Biochemist: What are we starting from?

Structural biologist: An antibody Fv against a helix-turn-helix protein from Clostridium. Every structure and binding effect here comes from a computer model's assessment of the interface, not from measurement.

Biochemist: The target sequence is: MLKMKLHIRLAEKRLTQKELAQITGIRLATISGYCNDNFKMISKEHLEILCKFFKCKISDLLEYEED

The starting Fv is: VH: QVQLVQSGAEVKKPGASVKVSCKAFGYTSTILMFHWVRQAPGQGLEWVGWIILKIDQTNYAQKFQGRVTMTRDTSISTAYMELSRLRSDDTAVYYCARSYRLEQPFDIWGQGTMVTVSS VL: DIQMTQSPSSVSASVGDRVTIACRASESVYDRLNWYQQRPGKAPQLLIYAASNLYSGVPSRFSGSGSGTDFTLTINSLQPEDFATYYCQQLRLLTATFGGGTKLEIK

Modelled complex:
Amino acid sequence: MLKMKLHIRLAEKRLTQKELAQITGIRLATISGYCNDNFKMISKEHLEILCKFFKCKISDLLEYEED
Amino acid sequence: QVQLVQSGAEVKKPGASVKVSCKAFGYTSTILMFHWVRQAPGQGLEWVGWIILKIDQTNYAQKFQGRVTMTRDTSISTAYMELSRLRSDDTAVYYCARSYRLEQPFDIWGQGTMVTVSS
Amino acid sequence: DIQMTQSPSSVSASVGDRVTIACRASESVYDRLNWYQQRPGKAPQLLIYAASNLYSGVPSRFSGSGSGTDFTLTINSLQPEDFATYYCQQLRLLTATFGGGTKLEIK
């Protein structure tokens, strides 16, 4: 199953979801959905800005776990 | 209105460092980021990097990586840019500018700080 | 890094003329392109953001168009106060790159 790890990146930076929304311009509801596994789609543009902002790889945001 | 006021002109020798300040006045709660942009005499604009005011996170243009350090003091609404190991081709006006979030335009600029590097 | 090519590097024109300045990105920047005006001895000022939106207080004779890689700044009915250098700037992927500038001289 696919897991979104944005909450881990936020914790490492000691950033709130609200602060990330203010910084990136991504809607707070969308960020909350990513953090709580409450989404069916992920924006390509959001992935690009989040990887660049956190200076991380896509594998630091998304992980596929079998079973 | 928001205004950015920079520190005064500097004259430095090659190999030295310079630290330029940029203080925000007015309604500063809308400032999330400071950018630094330089302009050598008769030349175009060159982006140096940004710092996010609320957290100590920076991003530098590759050309300046290893020579530039950007810091801030949120208690006095001030950003700083320090450039080390100065060369004569670092002679330029250094501007600070604000954006209120990532990928937004630089809508307010400081007056510029002339840095002259000569022996 | 995304490279910005701006043309022409300079142009001379008369009051009342229509002037067009081009800016090309080495890869798509979507609509994340801004235009700035810099008068001699002054800091740059924002004219246009997100390719086509006029910043507050900018005269309607200025317009921007384009998306992706090709962008244009147009000045309709050139005025004496429009003598300045114009810069495009891309803002994709948390970096900024300016074009080389276009110096507009009034005859």

How does it sit?

Structural biologist: Numbering runs sequentially along each chain; HC and LC mark the binder's heavy and light chains, and unprefixed residues are the target's. HC I52, HC I55, HC L102 and LC L94 gather around F53, and HC L102 also forms a backbone hydrogen bond with I23. Salt bridges join HC K54 to E19, LC R32 to E45 and LC R92 to E48.

Biochemist: The first step is HC K54→S, HC R101→I and LC T95→E. What happens?

Structural biologist: HC K54 pairs with E19, HC R101 lies against Q22, I23 and G25, and LC T95 grazes K52. Computed binding is about level, so the starting design remains the current lead. LC E95 forms a salt bridge with K52, perhaps offsetting the lost E19 bridge and the isoleucine's reaching only Q22.

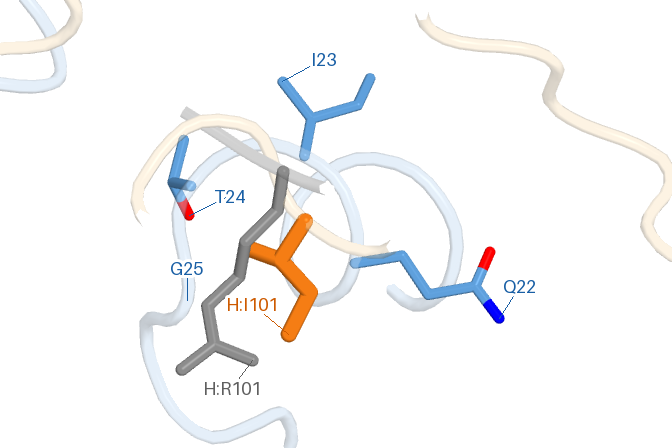
HC R101→I beside Q22, I23 and G25, with the old side chain gray, the new one orange and target residues blue. Only one of the repeated predictions is pictured each time, with dashes for its possible hydrogen bonds; the text goes by what most predictions agree on, which may be fewer bonds.

Biochemist: And HC K54→Y, LC Y30→R and LC R92→N?

Structural biologist: HC K54 and LC R92 make salt bridges, while LC Y30 skims E45 and E48. This ranks worse. Removing two charge pairs may be responsible, but the pose is too uncertain to tell.

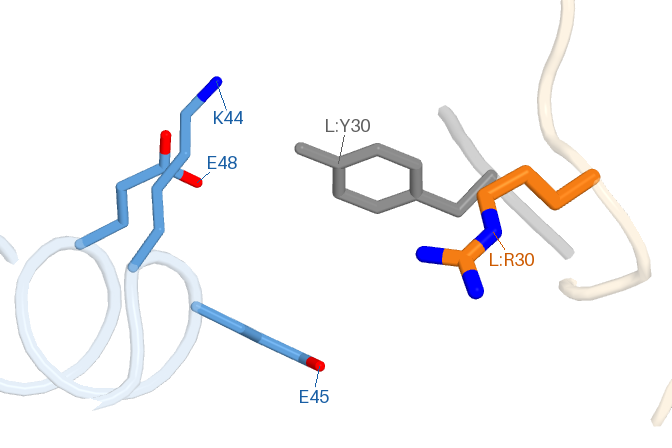
LC Y30→R near K44, E45 and E48.

Biochemist: What about HC S29→D and HC I31→L in CDR-H1, with HC P105→G in CDR-H3?

Structural biologist: None of the original residues touches the target consistently. Computed binding goes up, making this the current lead. The replacements make no firm contact either, but HC M33 now meets I23 and HC W50 meets F53, while HC R101 loosens. The loops may settle differently, though no single substitution can be credited.

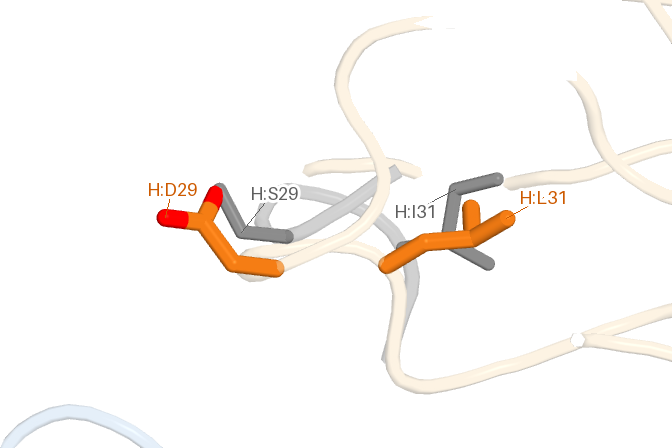
HC I31→L and HC S29→D, with the old binder overlaid on the new pose.

Biochemist: Suppose HC D29→S and HC L31→I reverse two of those, alongside HC M33→L?

Structural biologist: Only HC M33 has a steady partner, I23. The ranking hardly moves, and the current lead stays. HC I31 picks up E19 and I23 as HC L33 lets go, plausibly an even trade.

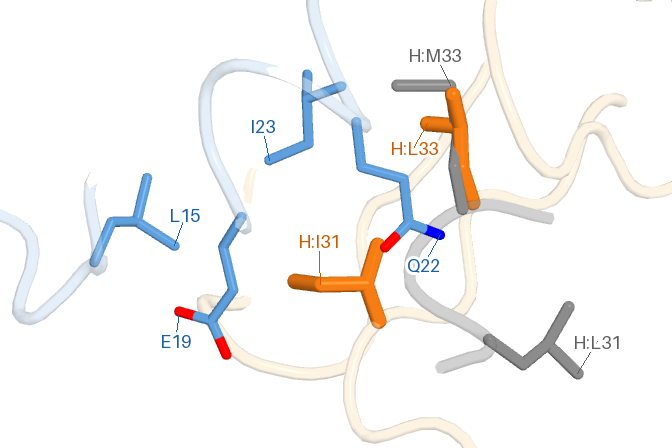
HC L31→I and HC M33→L near E19, Q22 and I23.

Biochemist: How do HC T30→E, HC R101→N and LC L93→G fare?

Structural biologist: HC T30 has no partner, HC R101 brushes the region around Q22, and LC L93 rests on E48 and I49. There is no clear predicted change, so none is kept. The asparagine settles against I23 and G25, possibly compensating for the packing that glycine cannot supply.

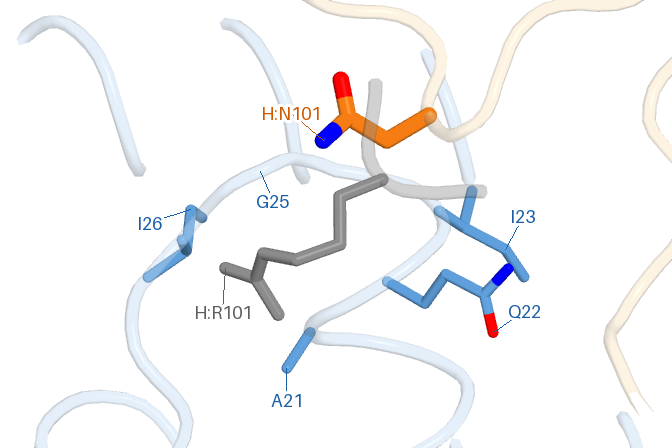
HC R101→N beside Q22, I23 and G25.

Biochemist: What of LC L93→Q and LC L94→V, in CDR-L3?

Structural biologist: Both leucines touch I49; the first also meets E48, the second F53. The pair is computed to be unfavorable. The replacements keep E48 and F53 but exchange I49 for K52, so uncovering hydrophobic I49 may be the cost.

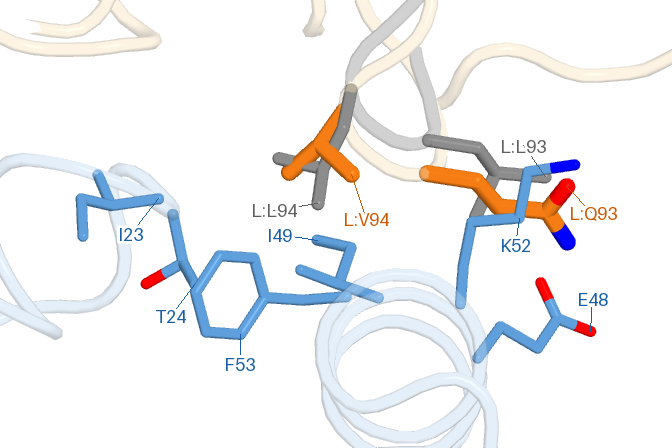
LC L93→Q and LC L94→V near E48, I49, K52 and F53.

Biochemist: And HC T30→V with HC I55→Q?

Structural biologist: HC T30 is unengaged, while HC I55, in CDR-H2, nestles against K13, L15 and F53. This step is a predicted loss. The valine finds no partner. Glutamine keeps L15 and hydrogen bonds to the K13 backbone, but both it and HC W50 lose F53, suggesting that this patch prefers a nonpolar side chain.

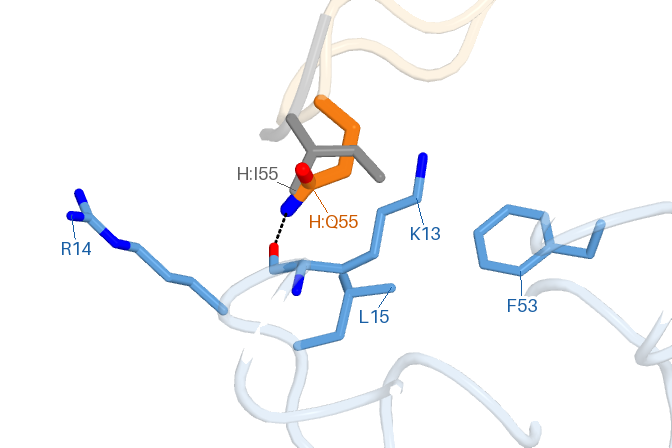
HC I55→Q among K13, L15 and F53.

Biochemist: In that same loop, what do HC I52→V and HC I55→V do?

Structural biologist: HC I52 contacts I23 and F53, and HC I55 contacts K13, L15 and F53. The design ranks better and becomes the current lead. The valines actually touch less, with only HC V55 on L15 remaining firm. However, HC M33 gains Q22, HC R101 bonds to the A21 backbone, and the HC T58 backbone bonds to K55. Smaller nonpolar side chains may let neighboring loops seat better.

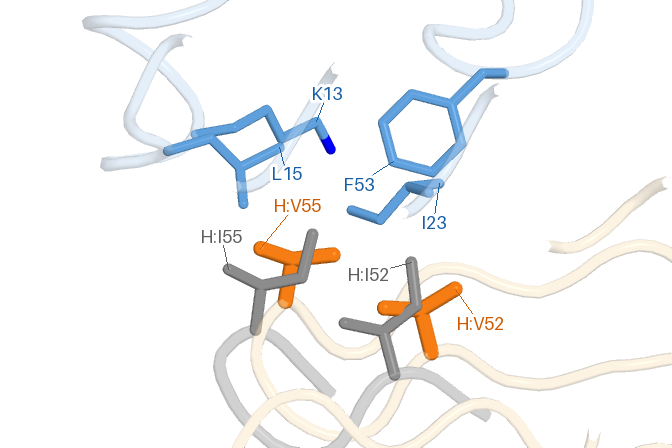
HC I52→V and HC I55→V near L15, I23 and F53.

Biochemist: Then HC M33→I with LC R32→Y?

Structural biologist: The methionine spans Q22 and I23, and the arginine, in CDR-L1, pairs with E45. Computed binding goes down. Tyrosine hydrogen bonds to E45, but isoleucine reaches only I23, HC R101 loses A21 and G25, and HC L102 leaves F53. Those heavy-chain losses may be the cause.

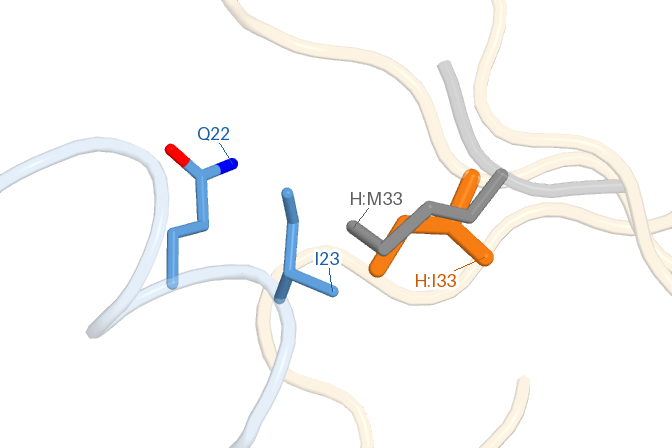
HC M33→I beside Q22 and I23.

Biochemist: What follows from HC L31→R, HC L102→F and HC E103→R?

Structural biologist: In the current lead, HC L31 covers E19, Q22 and I23, HC L102 holds I23 and F53, and HC E103 just reaches T24. The combination is predicted to diminish binding. None of the replacements keeps a stable contact, so the larger side chains probably fit poorly where the leucines sit.

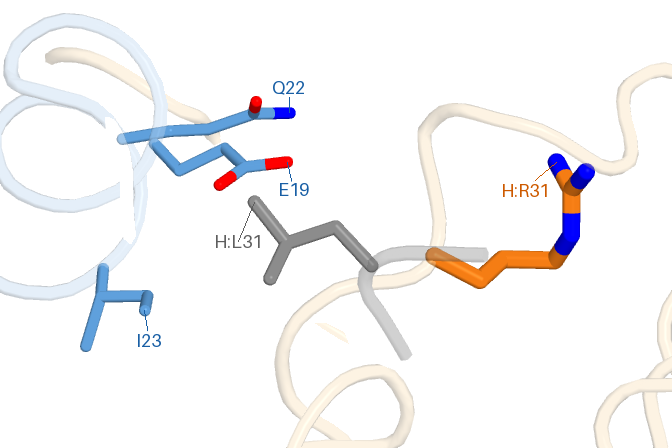
HC L31→R near E19, Q22 and I23.

Biochemist: How about HC T58→A, HC R101→K and LC Y30→Q?

Structural biologist: HC T58 bonds to K55, HC R101 bonds to the backbones of A21 and Q22, and LC Y30 grazes E45. The result ranks worse. Alanine keeps the K55 bond, which needs only its backbone, and glutamine bonds to E45. But lysine merely brushes Q22, and HC L102 loses its I23 bond, so a looser CDR-H3 may be to blame.

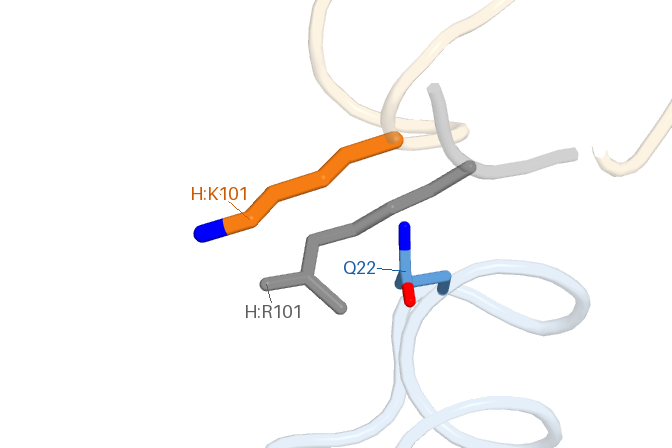
HC R101→K beside Q22, with the old binder overlaid on the new pose.

Biochemist: And LC R32→Y with LC L91→T?

Structural biologist: The arginine bridges to E45, and the leucine has no regular partner. The step is computed to be unfavorable. Here tyrosine hardly reaches E45, threonine adds no contact, and the bond between HC L102 and I23 disappears. The salt bridge seems to be surrendered for little return.

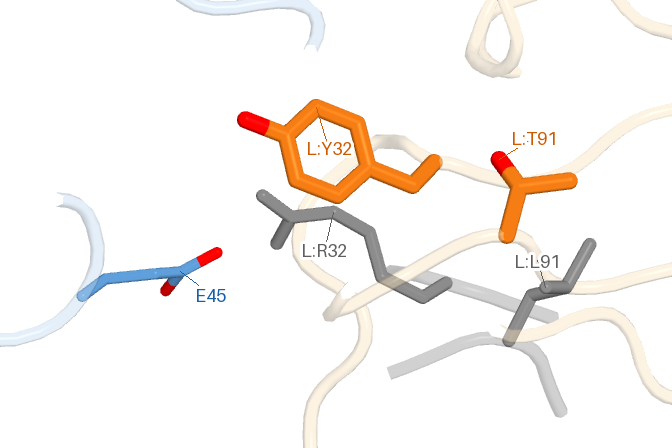
LC R32→Y and LC L91→T, shown with E45.

Biochemist: What about HC D56→G, HC E103→M and LC R32→Y?

Structural biologist: HC D56 makes no lasting contact, HC E103 skims T24, and LC R32 pairs with E45. This is a predicted gain, and all three enter the current lead. Methionine lies against I49, tyrosine rests on E45 and hydrogen bonds to it, and glycine stays unengaged. Replacing an acid with a hydrophobic residue near I49 and acidic E45 plausibly helps. The tyrosine also appears in two losing steps, so its own value is unclear.

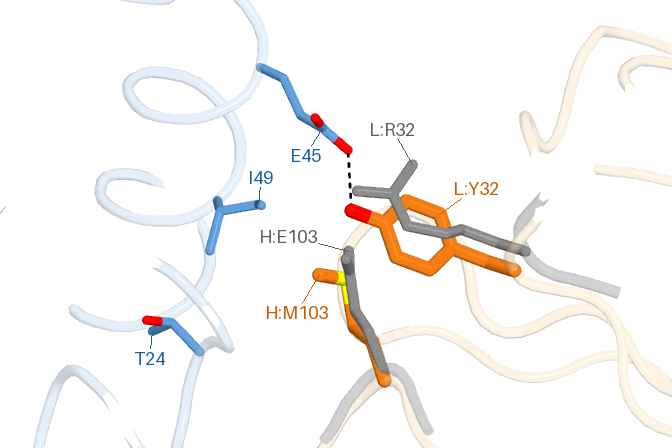
HC E103→M and LC R32→Y near T24, E45 and I49.

Biochemist: Where do HC L31→F and LC Y32→N take us?

Structural biologist: The leucine covers E19, Q22 and I23, and the tyrosine holds E45. Computed binding goes down sharply. Phenylalanine finds no stable contact, asparagine scarcely reaches E45, and HC Y100 and HC R101 lose their hydrogen bonds around Q22. One replacement may be too bulky and the other too short.

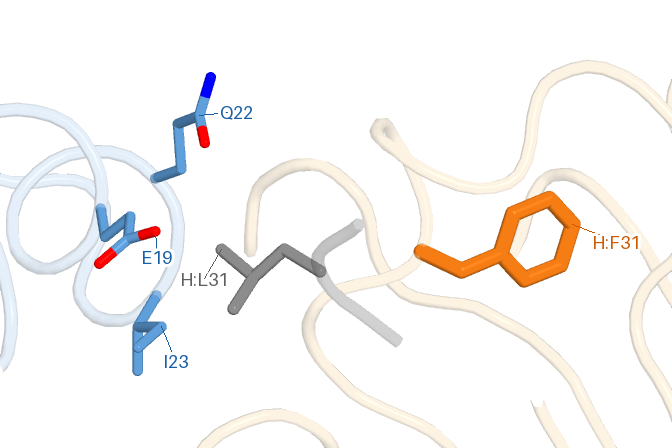
HC L31→F near E19, Q22 and I23.

Biochemist: And HC L102→I, LC Y30→F and LC L93→Y?

Structural biologist: HC L102 touches I23 and F53, LC Y30 now leans on E45, and LC L93 meets E48. The design ranks far worse. Isoleucine keeps I23 but loses F53, phenylalanine leaves E45, and the new tyrosine retains E48. HC L31 also slips off E19 and Q22. Altered branching and a missing hydroxyl could both contribute.

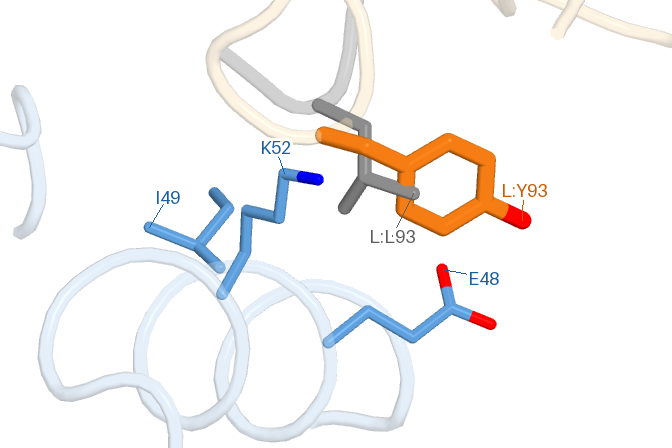
LC L93→Y beside E48, I49 and K52.

Biochemist: What happens with HC L31→R, LC L93→N and LC L94→Y?

Structural biologist: HC L31 sits on E19, Q22 and I23, LC L93 on E48, and LC L94 on I49, K52 and F53. The predicted loss is large. No reliable pose emerges, so disrupted leucine packing is only a guess.

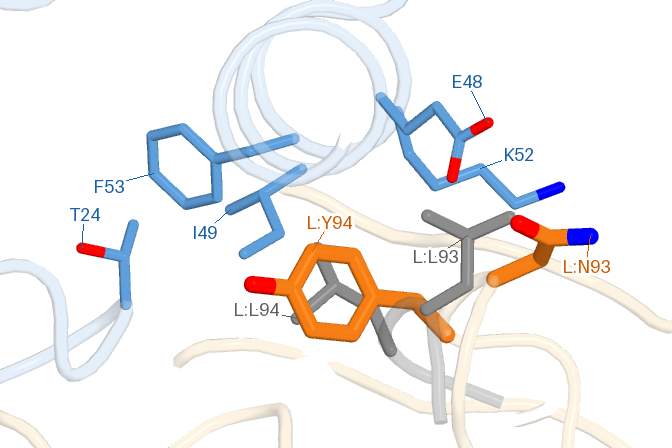
LC L93→N and LC L94→Y near E48, I49, K52 and F53.

Biochemist: Which design comes out best overall?

Structural biologist: The one carrying HC S29→D, HC I31→L, HC I52→V, HC I55→V, HC D56→G, HC E103→M, HC P105→G and LC R32→Y. It ranks far better than the start, with a confidently predicted interface.

Its sequence is: VH: QVQLVQSGAEVKKPGASVKVSCKAFGYTDTLLMFHWVRQAPGQGLEWVGWIVLKVGQTNYAQKFQGRVTMTRDTSISTAYMELSRLRSDDTAVYYCARSYRLMQGFDIWGQGTMVTVSS VL: DIQMTQSPSSVSASVGDRVTIACRASESVYDYLNWYQQRPGKAPQLLIYAASNLYSGVPSRFSGSGSGTDFTLTINSLQPEDFATYYCQQLRLLTATFGGGTKLEIK

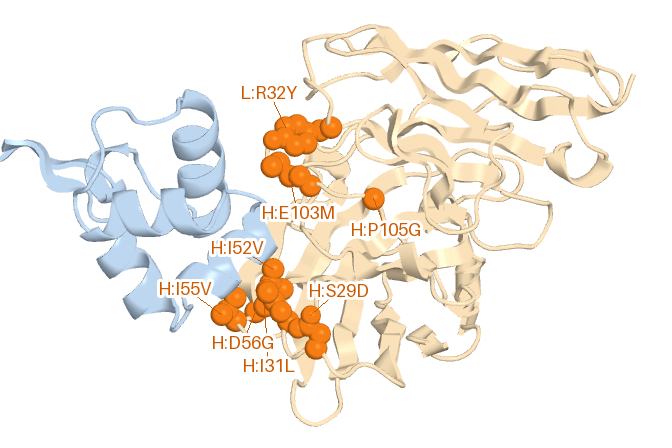
The final complex, with the target pale blue, the binder pale orange and side chains that differ from the start as orange spheres.

Biochemist: So what does this target want from a binder?

Structural biologist: The predictions favor moderately sized nonpolar side chains over L15, I23, I49 and F53: leucines at HC 31, HC 102 and LC 94, valines at HC 52 and HC 55, and methionines at HC 33 and HC 103. Around these, they favor CDR-H3 hydrogen bonds to A21, Q22 and I23, and partners for the acids: HC K54 for E19, LC Y32 for E45 and LC R92 for E48. Glycines at HC 56 and HC 105 accompany gains without direct contact.

They disfavor arginine or phenylalanine at HC 31, glutamine at HC 55, and replacing HC L102 or LC L94, even conservatively. Because the substitutions come in groups, these preferences are inferences, but a new hydrogen bond repeatedly fails to make up for lost packing.